The target was an antibiotic biosynthesis monooxygenase from Devosia sp.

Target sequence: MKYVIGWLRMKPGRRDDLLARIRPFAAASREEEGVIFFEVNPSDAEADVVTFVECYESEAVHQRHLATPEHDVLLADIALMGIGGRFHHIYPERTDTHDLAF

Starting nanobody, numbered sequentially along the chain: QVQLQESGGGLVQPGGSLRLSCAASGSNASDSLLGWYRQAPGKQREPVAISLRGGLSSYAEPVKGRFTISRDNAQNKVYLQMNSLKPEDTAVYYCWLIRRSNQALSWGQGTQVTVSS

Modelled complex:
């Protein structure tokens, strides 16, 4: 199990442009074998920031995702429209899952 | 460790051409995204061109139709052919590389391009 959590800061006025490019990418990513979830959202706190929360079955699954042509295109879009970002690659030793059902 | 070395910068008149080269070591170019950024005096670093897989490329709007990025994976090199140069293209040009496996970003030292009459 591997998690990726991060954020990207976009050039002023470019966040919605990137989100429009990311939405079909995120949908395709969720269909990849071994991608558990892939979520991309605008930050509530910062107008030019996009947040990422990703989960993969393994490092090998994540590496396969990173190697896709679609991911290359996304990195190009980020480089053209963005300022920078930070991504944490998280390798949990333990995961406790608690569901809420009403 | 990845190291990037740019070359081919210089002084050129408006309308002229230059070809930049970047040699990579410590990484396999075929397993990396390669591109060019530039920084003009007193300005932020901005993207120029990105070499994608399969001969695909992406360009910043100010350089579309004038600049061409190419790569030679066997020699671990990326090139930027710059045509129809304008004074606004004056900047330090940086090669950059992102290794796909860990998304590690590496920068070159930069090469000066000056477009002046």
């Amino acid at each position: 199990m591997k998690y990726v959590i991060g954020w990207l800061r976009m050039k002023p006025g470019r966040r919605d442009d990137l989100l429009a490019r990311i939405r079909p990418f995120a949908a395709a990513s969720r269909e990849e074998e071994g991608v558990i979830f892939f979520e991309v959202n605008p930050s509530d706190a910062e107008a030019d920031v996009v947040t990422f929360v990703e989960c993969y079955e393994s490092e090998a699954v994540h590496q396969r995702h990173l190697a896709t042509p679609e991911h290359d295109v996304l990195l190009a879009d980020i480089a053209l429209m963005g300022i920078g970002g930070r991504f944490h690659h998280i390798y949990p030793e333990r995961t406790d899952t608690h569901d809420l059902a009403f | 460790q990845v190291q990037l070395q740019e070359s081919g910068g210089g002084l050129v008149q408006p309308g002229g051409s230059l070809r930049l080269s970047c040699a990579a070591s410590g990484s396999n170019a075929s397993d990396s995204l390669l591109g060019w950024y530039r920084q003009a005096p007193g300005k932020q670093r901005e993207p120029v061109a990105i070499s994608l897989r399969g001969g695909l490329s992406s360009y910043a709007e100010p350089v579309k139709g004038r600049f061409t990025i190419s790569r030679d994976n066997a020699q671990n090199k990326v090139y930027l052919q710059m045509n129809s140069l304008k004074p606004e293209d004056t900047a330090v040009y940086y090669c950059w590389l992102i290794r796909r496996s860990n998304q590690a970003l590496s920068w070159g030292q930069g090469t000066q391009v000056t477009v002046s009459s």

However plausible they look, all the structures and binding effects here were computed, not measured.

## Round 1: L52W

Adding L52W to the binder was predicted to weaken binding. In CDR2, Leu52 had rested against the target's helical residues Asp72 and Ala76. With tryptophan there, the nanobody could not be placed reliably, perhaps because the rigid double ring was too bulky for that spot. The starting design remained the template.

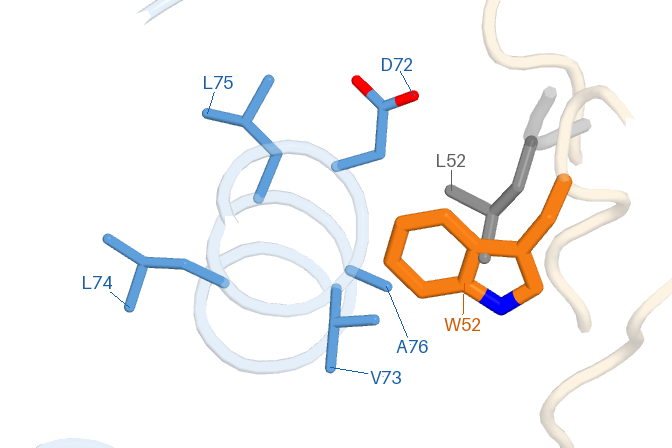
L52W near target Asp72, Val73 and Ala76, with the old side chain in gray, the new one in orange and target residues in blue. Here and below, any dashes link polar atoms that lie close in one sampled model; the description keeps to bonds found in a majority of the models.

## Round 2: R53Y

Against the template, the R53Y variant was expected to bind less tightly. The binder's Arg53, also in CDR2, had hydrogen-bonded to the backbone of target Ala67, whereas the tyrosine variant's position was uncertain. Arginine's flexible reach and multiple hydrogen-bond donors probably suited that backbone better than a stiff ring did.

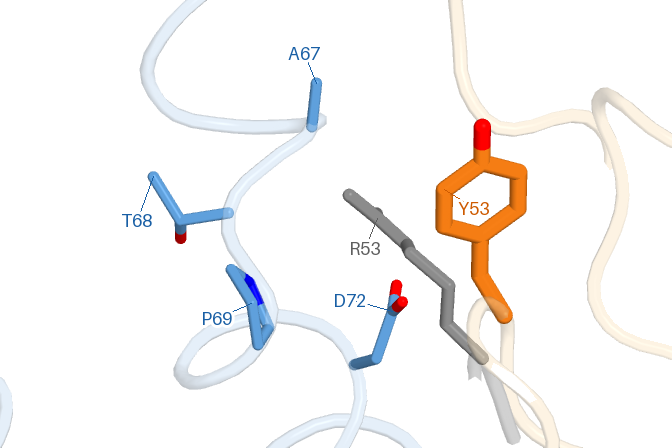
R53Y beside target Ala67, Thr68, Pro69 and Asp72.

## Round 3: I50R

I50R versus the template came out weaker in the prediction. Ile50 of CDR2 had lain against target Ala76 and Leu80, and the arginine variant found no dependable binding mode. Pressing a charge against these nonpolar side chains was a likely cost.

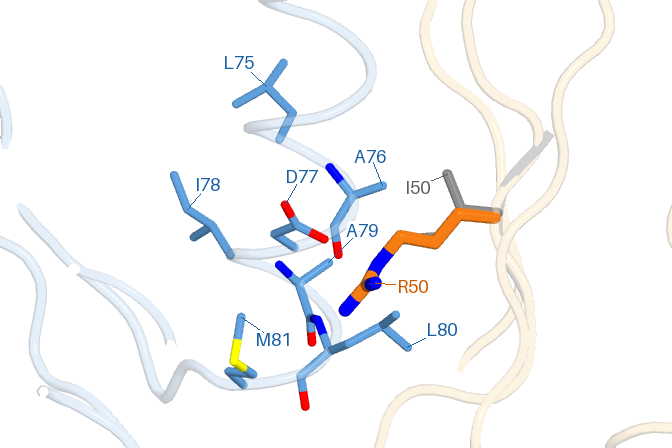
I50R, overlaid on the template's pose, near target Ala76, Ala79 and Leu80.

## Round 4: N28D+L52M+L56R

Modelled binding after N28D+L52M+L56R was stronger, and this became the template. Met52 kept leucine's contacts with target Asp72 and Ala76 and added Val73, which the new Arg56 in CDR2 also grazed. Position 28, in CDR1, made no lasting contact before or after.

Elsewhere, binder Arg53 gained a hydrogen bond to the backbone of target Leu66 and leaned on Ala67. Arg100 in CDR3 picked up Leu66 but lost its salt bridge to Asp72. With three mutations arriving together, none could claim the gain alone.

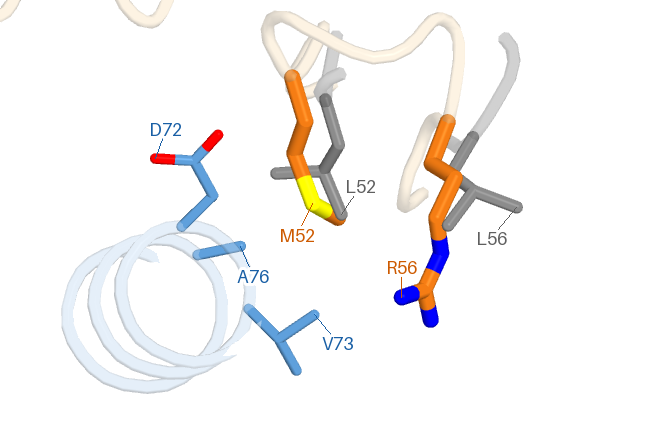
L52M and L56R with target Asp72, Val73 and Ala76.

## Round 5: L33V+M52R+W96Y

The L33V+M52R+W96Y variant was dropped, with far worse predicted binding. Leu33 in CDR1 had touched target Asp72 and Leu75, Met52 had covered Asp72, Val73 and Ala76, and Trp96 in CDR3 had met Ala79. No trustworthy complex emerged. Shrinking two hydrophobic side chains and charging a third may have stripped away too much packing.

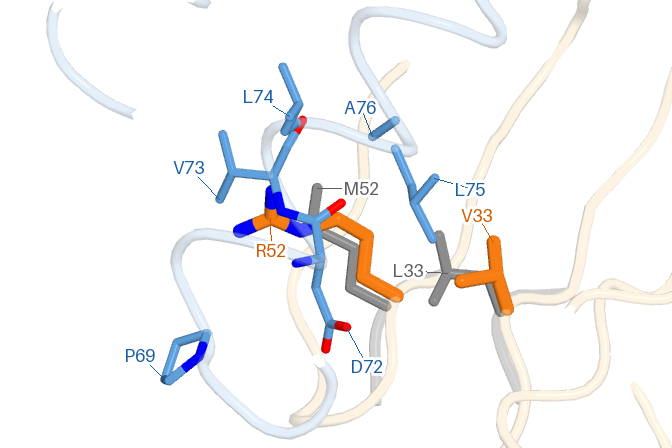
M52R and L33V, overlaid on the template's pose, near target Asp72, Val73, Leu75 and Ala76.

## Round 6: R53K+I98E+S101P

Introducing R53K+I98E+S101P sharply decreased predicted affinity and left the binder's placement unresolved. In the template, Arg53 had bonded to the backbone of target Leu66 and Ala67 and formed a salt bridge with Asp72. Lysine kept the charge but offered fewer ways to hydrogen-bond.

In CDR3, glutamate put a charge where Ile98 had brushed target Leu75. Proline, which lacks a backbone NH, may have disrupted Ser101's backbone hydrogen bond to target Gln63. Any of the three could have contributed.

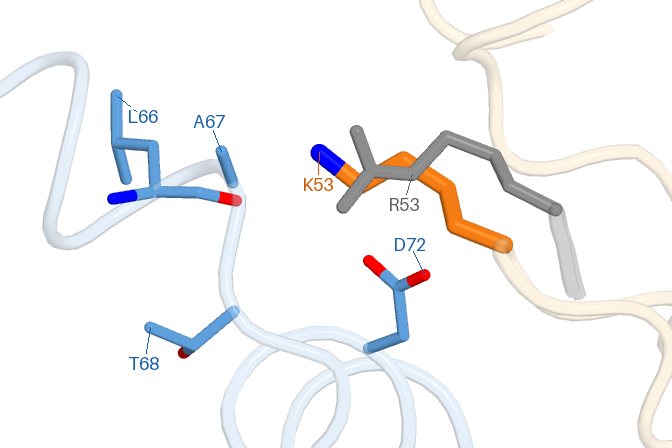
R53K, overlaid on the template's pose, with target Leu66, Ala67, Thr68 and Asp72.

## Round 7: R53F+R56M+R100Y

Adding R53F+R56M+R100Y was expected to make binding much weaker, and gave no credible docked structure. Three binder arginines went at once: Arg53 with its backbone bonds and salt bridge, Arg56 with its light touch on target Val73, and Arg100, which had hydrogen-bonded to Gln63 and lain along Leu66 and Ala67. Losing so many donors and positive charges near the acidic Asp72 was a plausible cause.

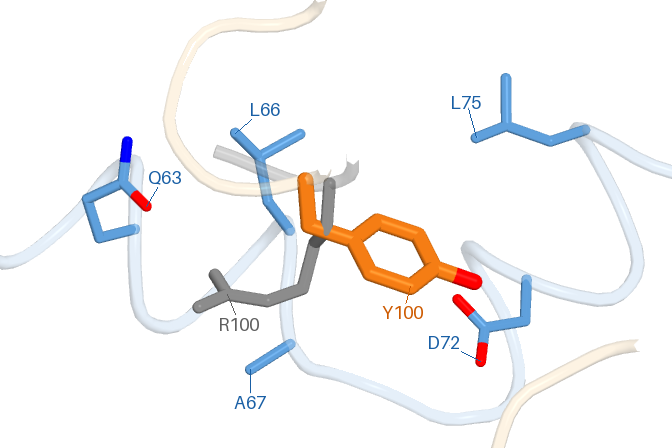
R100Y, overlaid on the template's pose, near target Gln63, Leu66, Ala67 and Asp72.

## Round 8: L33W+I50N+N102H

Next to the template, L33W+I50N+N102H bound far more weakly in the model, with no settled orientation. Tryptophan may have crowded Leu33's place against target Asp72 and Leu75, while asparagine put a polar group where Ile50 had met Ala76 and Leu80. Asn102 in CDR3 had only skimmed target His89, making its replacement a less obvious suspect.

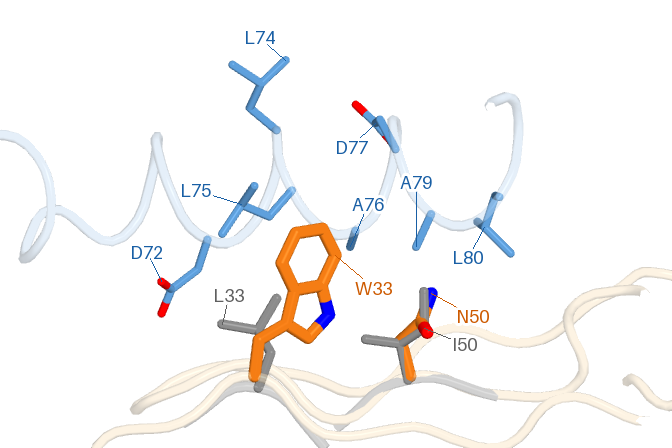
L33W and I50N, overlaid on the template's pose, near target Asp72, Leu75, Ala76 and Leu80.

## Round 9: R53K+S58N+S101G

R53K+S58N+S101G versus the template was far weaker by prediction, and its pose was doubtful. Lysine again replaced Arg53 and its network of bonds. Asparagine enlarged Ser58, a CDR2 residue at the edge of target Ala76 and Leu80, and glycine may have loosened the backbone that bonded to Gln63. Both lysine variants also changed position 101, so lysine's own effect stayed unknown.

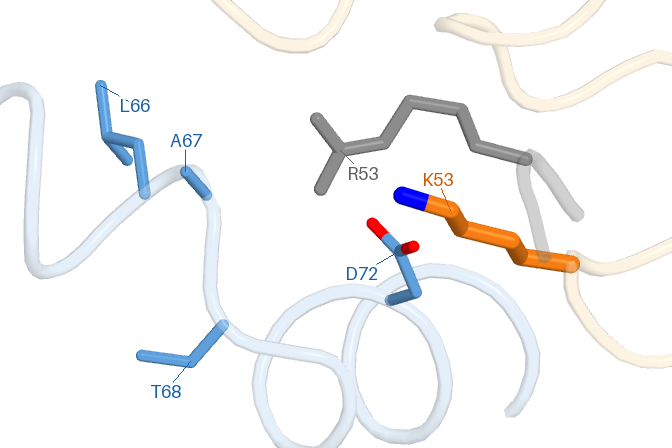
R53K near target Leu66, Ala67, Thr68 and Asp72.

## Round 10: G55D

Computed binding after G55D was about the same, so the template stayed. Neither glycine nor aspartate at this CDR2 position held a target contact. The binder's neighbouring Arg56 gained packing and a backbone hydrogen bond with target Pro69, plus a salt bridge to Asp72, yet these extra contacts brought no clear benefit.

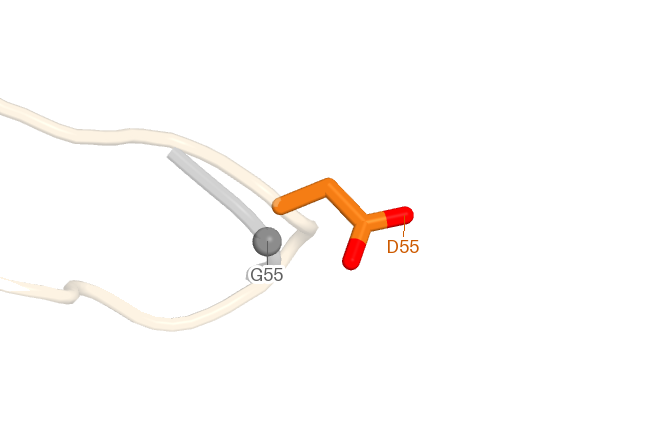
G55D, with no target residue close enough to draw.

## Round 11: S58A

The S58A variant was a keeper, predicted to bind better, and became the template. Like serine, alanine made only glancing contact with target Ala76 and Leu80, so the contacts did not explain the gain. Removing a hydroxyl beside a nonpolar patch may have made the site easier to shield from water.

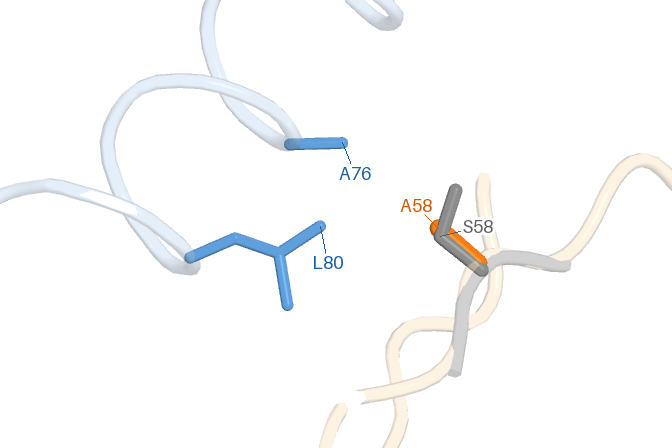
S58A beside target Ala76 and Leu80.

## Round 12: R53H+W96H+I98R

Introducing R53H+W96H+I98R greatly reduced modelled affinity. His53 only grazed target Asp72, giving up arginine's salt bridge, its bond to the Leu66 backbone and its contact with Ala67. His96 lost tryptophan's contact with Ala79, while Arg98 brushed Leu75 as isoleucine had.

The binder's framework Tyr37 also lost its hydrogen bond to the Ala79 backbone, and Ile50 came away from Ala79 and Leu80. Binder Arg100 regained its salt bridge to Asp72, apparently too little to offset losses at both ends of the site.

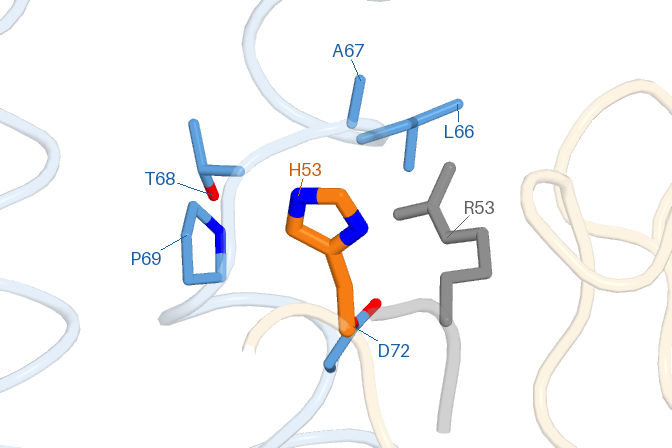
R53H with target Leu66, Ala67 and Asp72.

## Round 13: S32Y

Adding S32Y made essentially no difference to predicted binding, and it was not kept. This CDR1 position had no stable target contact with either side chain. Other binder residues traded contacts, perhaps evenly: framework Pro47 reached target Ala79 and Arg100 paired with Asp72, while Arg53 lost its bond to Leu66 and Arg100 its bonds to Gln63.

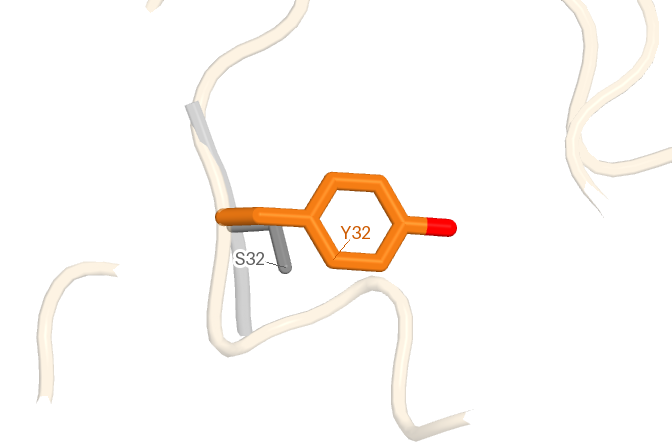
S32Y, with no target residue within drawing range.

## Round 14: L34A

Compared with the template, the L34A variant was computed to bind more weakly. Neither side chain at this CDR1 position engaged the target, but binder Leu33 lost contact with target Asp72, and Arg100 lost its bond to the Gln63 backbone. This position usually points into a nanobody's core, so the smaller alanine may have left the binding loops less well supported.

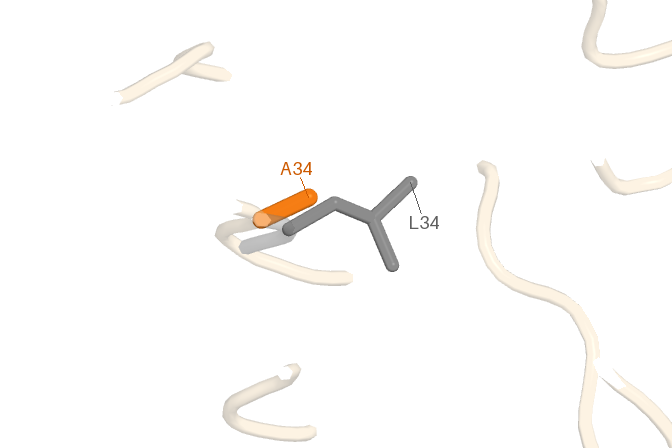
L34A, with no target residue near enough to show.

## Round 15: D31L+G54E+L105Q

D31L+G54E+L105Q versus the template was stronger in the prediction, and all three mutations were carried forward. These positions, one in each CDR, made no persistent target contact before or after. Binder Arg100 regained the salt bridge to target Asp72, while Tyr37 and Ile50 let go of Ala79 and Arg53 lost its bond to Leu66. The same bridge had appeared in rounds 12 and 13 without a gain, so the contacts offered no clear explanation.

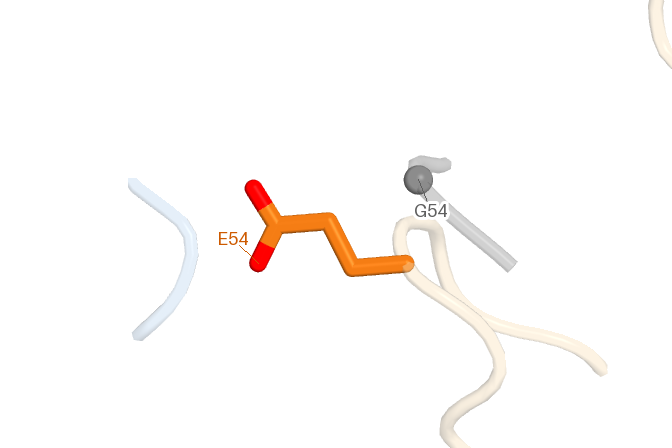
G54E, with no target residue close enough to appear.

## Round 16: M52H+R56F+S101L

Predicted binding after M52H+R56F+S101L was far weaker, and no convincing complex formed. Met52 had spanned target Asp72, Val73 and Ala76, Arg56 had skimmed Pro69 and Val73, and Ser101 had made its backbone bond to Gln63. Two rings in CDR2 may have fitted poorly against the helix, or leucine may have shifted CDR3.

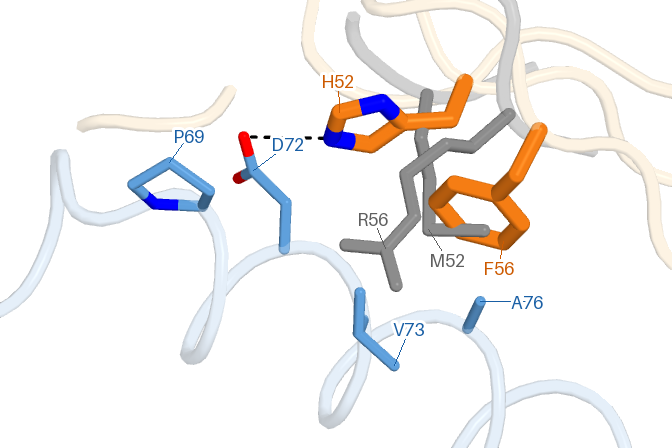
M52H and R56F near target Pro69, Asp72, Val73 and Ala76.

## Round 17: M52L

The M52L variant earned its place as the template, with tighter predicted binding. The restored leucine touched only target Asp72, giving up Val73 and Ala76, but binder Arg53 gained contact with Pro69 and a salt bridge to Asp72. The shorter side chain may have let its neighbour settle better. This also suggested that round 4's gain owed more to the other two mutations than to methionine, although the background had since changed.

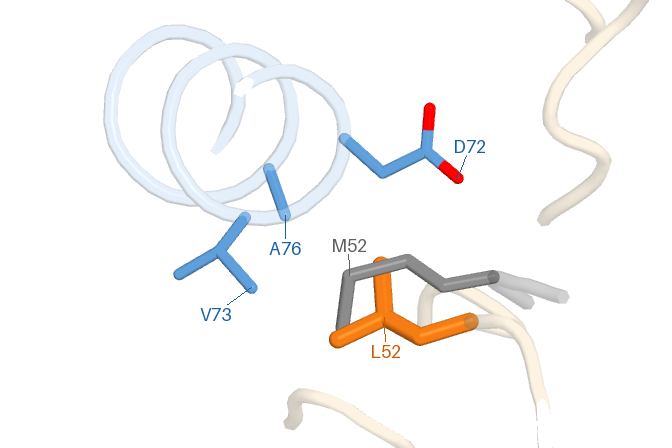
M52L with target Asp72, Val73 and Ala76.

## What the target wants

The best design came from round 17 and carried N28D+D31L+G54E+L56R+S58A+L105Q. It was predicted to bind far better than the start, with a confidently modelled interface.

Final sequence: QVQLQESGGGLVQPGGSLRLSCAASGSDASLSLLGWYRQAPGKQREPVAISLREGRSAYAEPVKGRFTISRDNAQNKVYLQMNSLKPEDTAVYYCWLIRRSNQAQSWGQGTQVTVSS

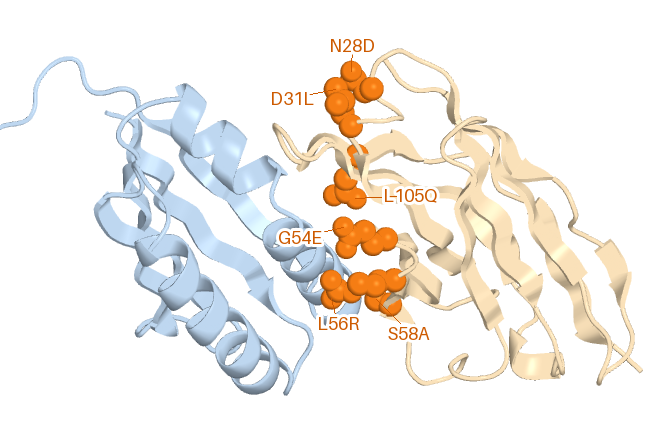
The final complex, with the target in pale blue, the binder in pale orange and side chains that differ from the start as orange spheres.

The predictions favored a binder centred on target Asp72, with arginines at binder positions 53 and 100 forming salt bridges to it. Arg53 also bonded to the backbone of Ala67 and Thr68 and rested on Pro69, and every variant replacing it fared worse, though only tyrosine was tested alone. Binder Ser101 added a backbone hydrogen bond to Gln63.

Along the target's helical surface, the models favored medium-sized nonpolar binder side chains: Leu33 and Leu52 against Asp72, Leu33 and Ile98 against Leu75, Ile50 against Ala76 and Pro47 against Leu80. Alanine beat serine at binder position 58, and leucine beat alanine at the supporting position 34.

The predictions argued against tryptophan at binder position 52, charge at 50 and, less certainly, replacing Ser101. They also gave no reason to chase contacts for their own sake, since the mutations that stayed touched the target lightly or not at all.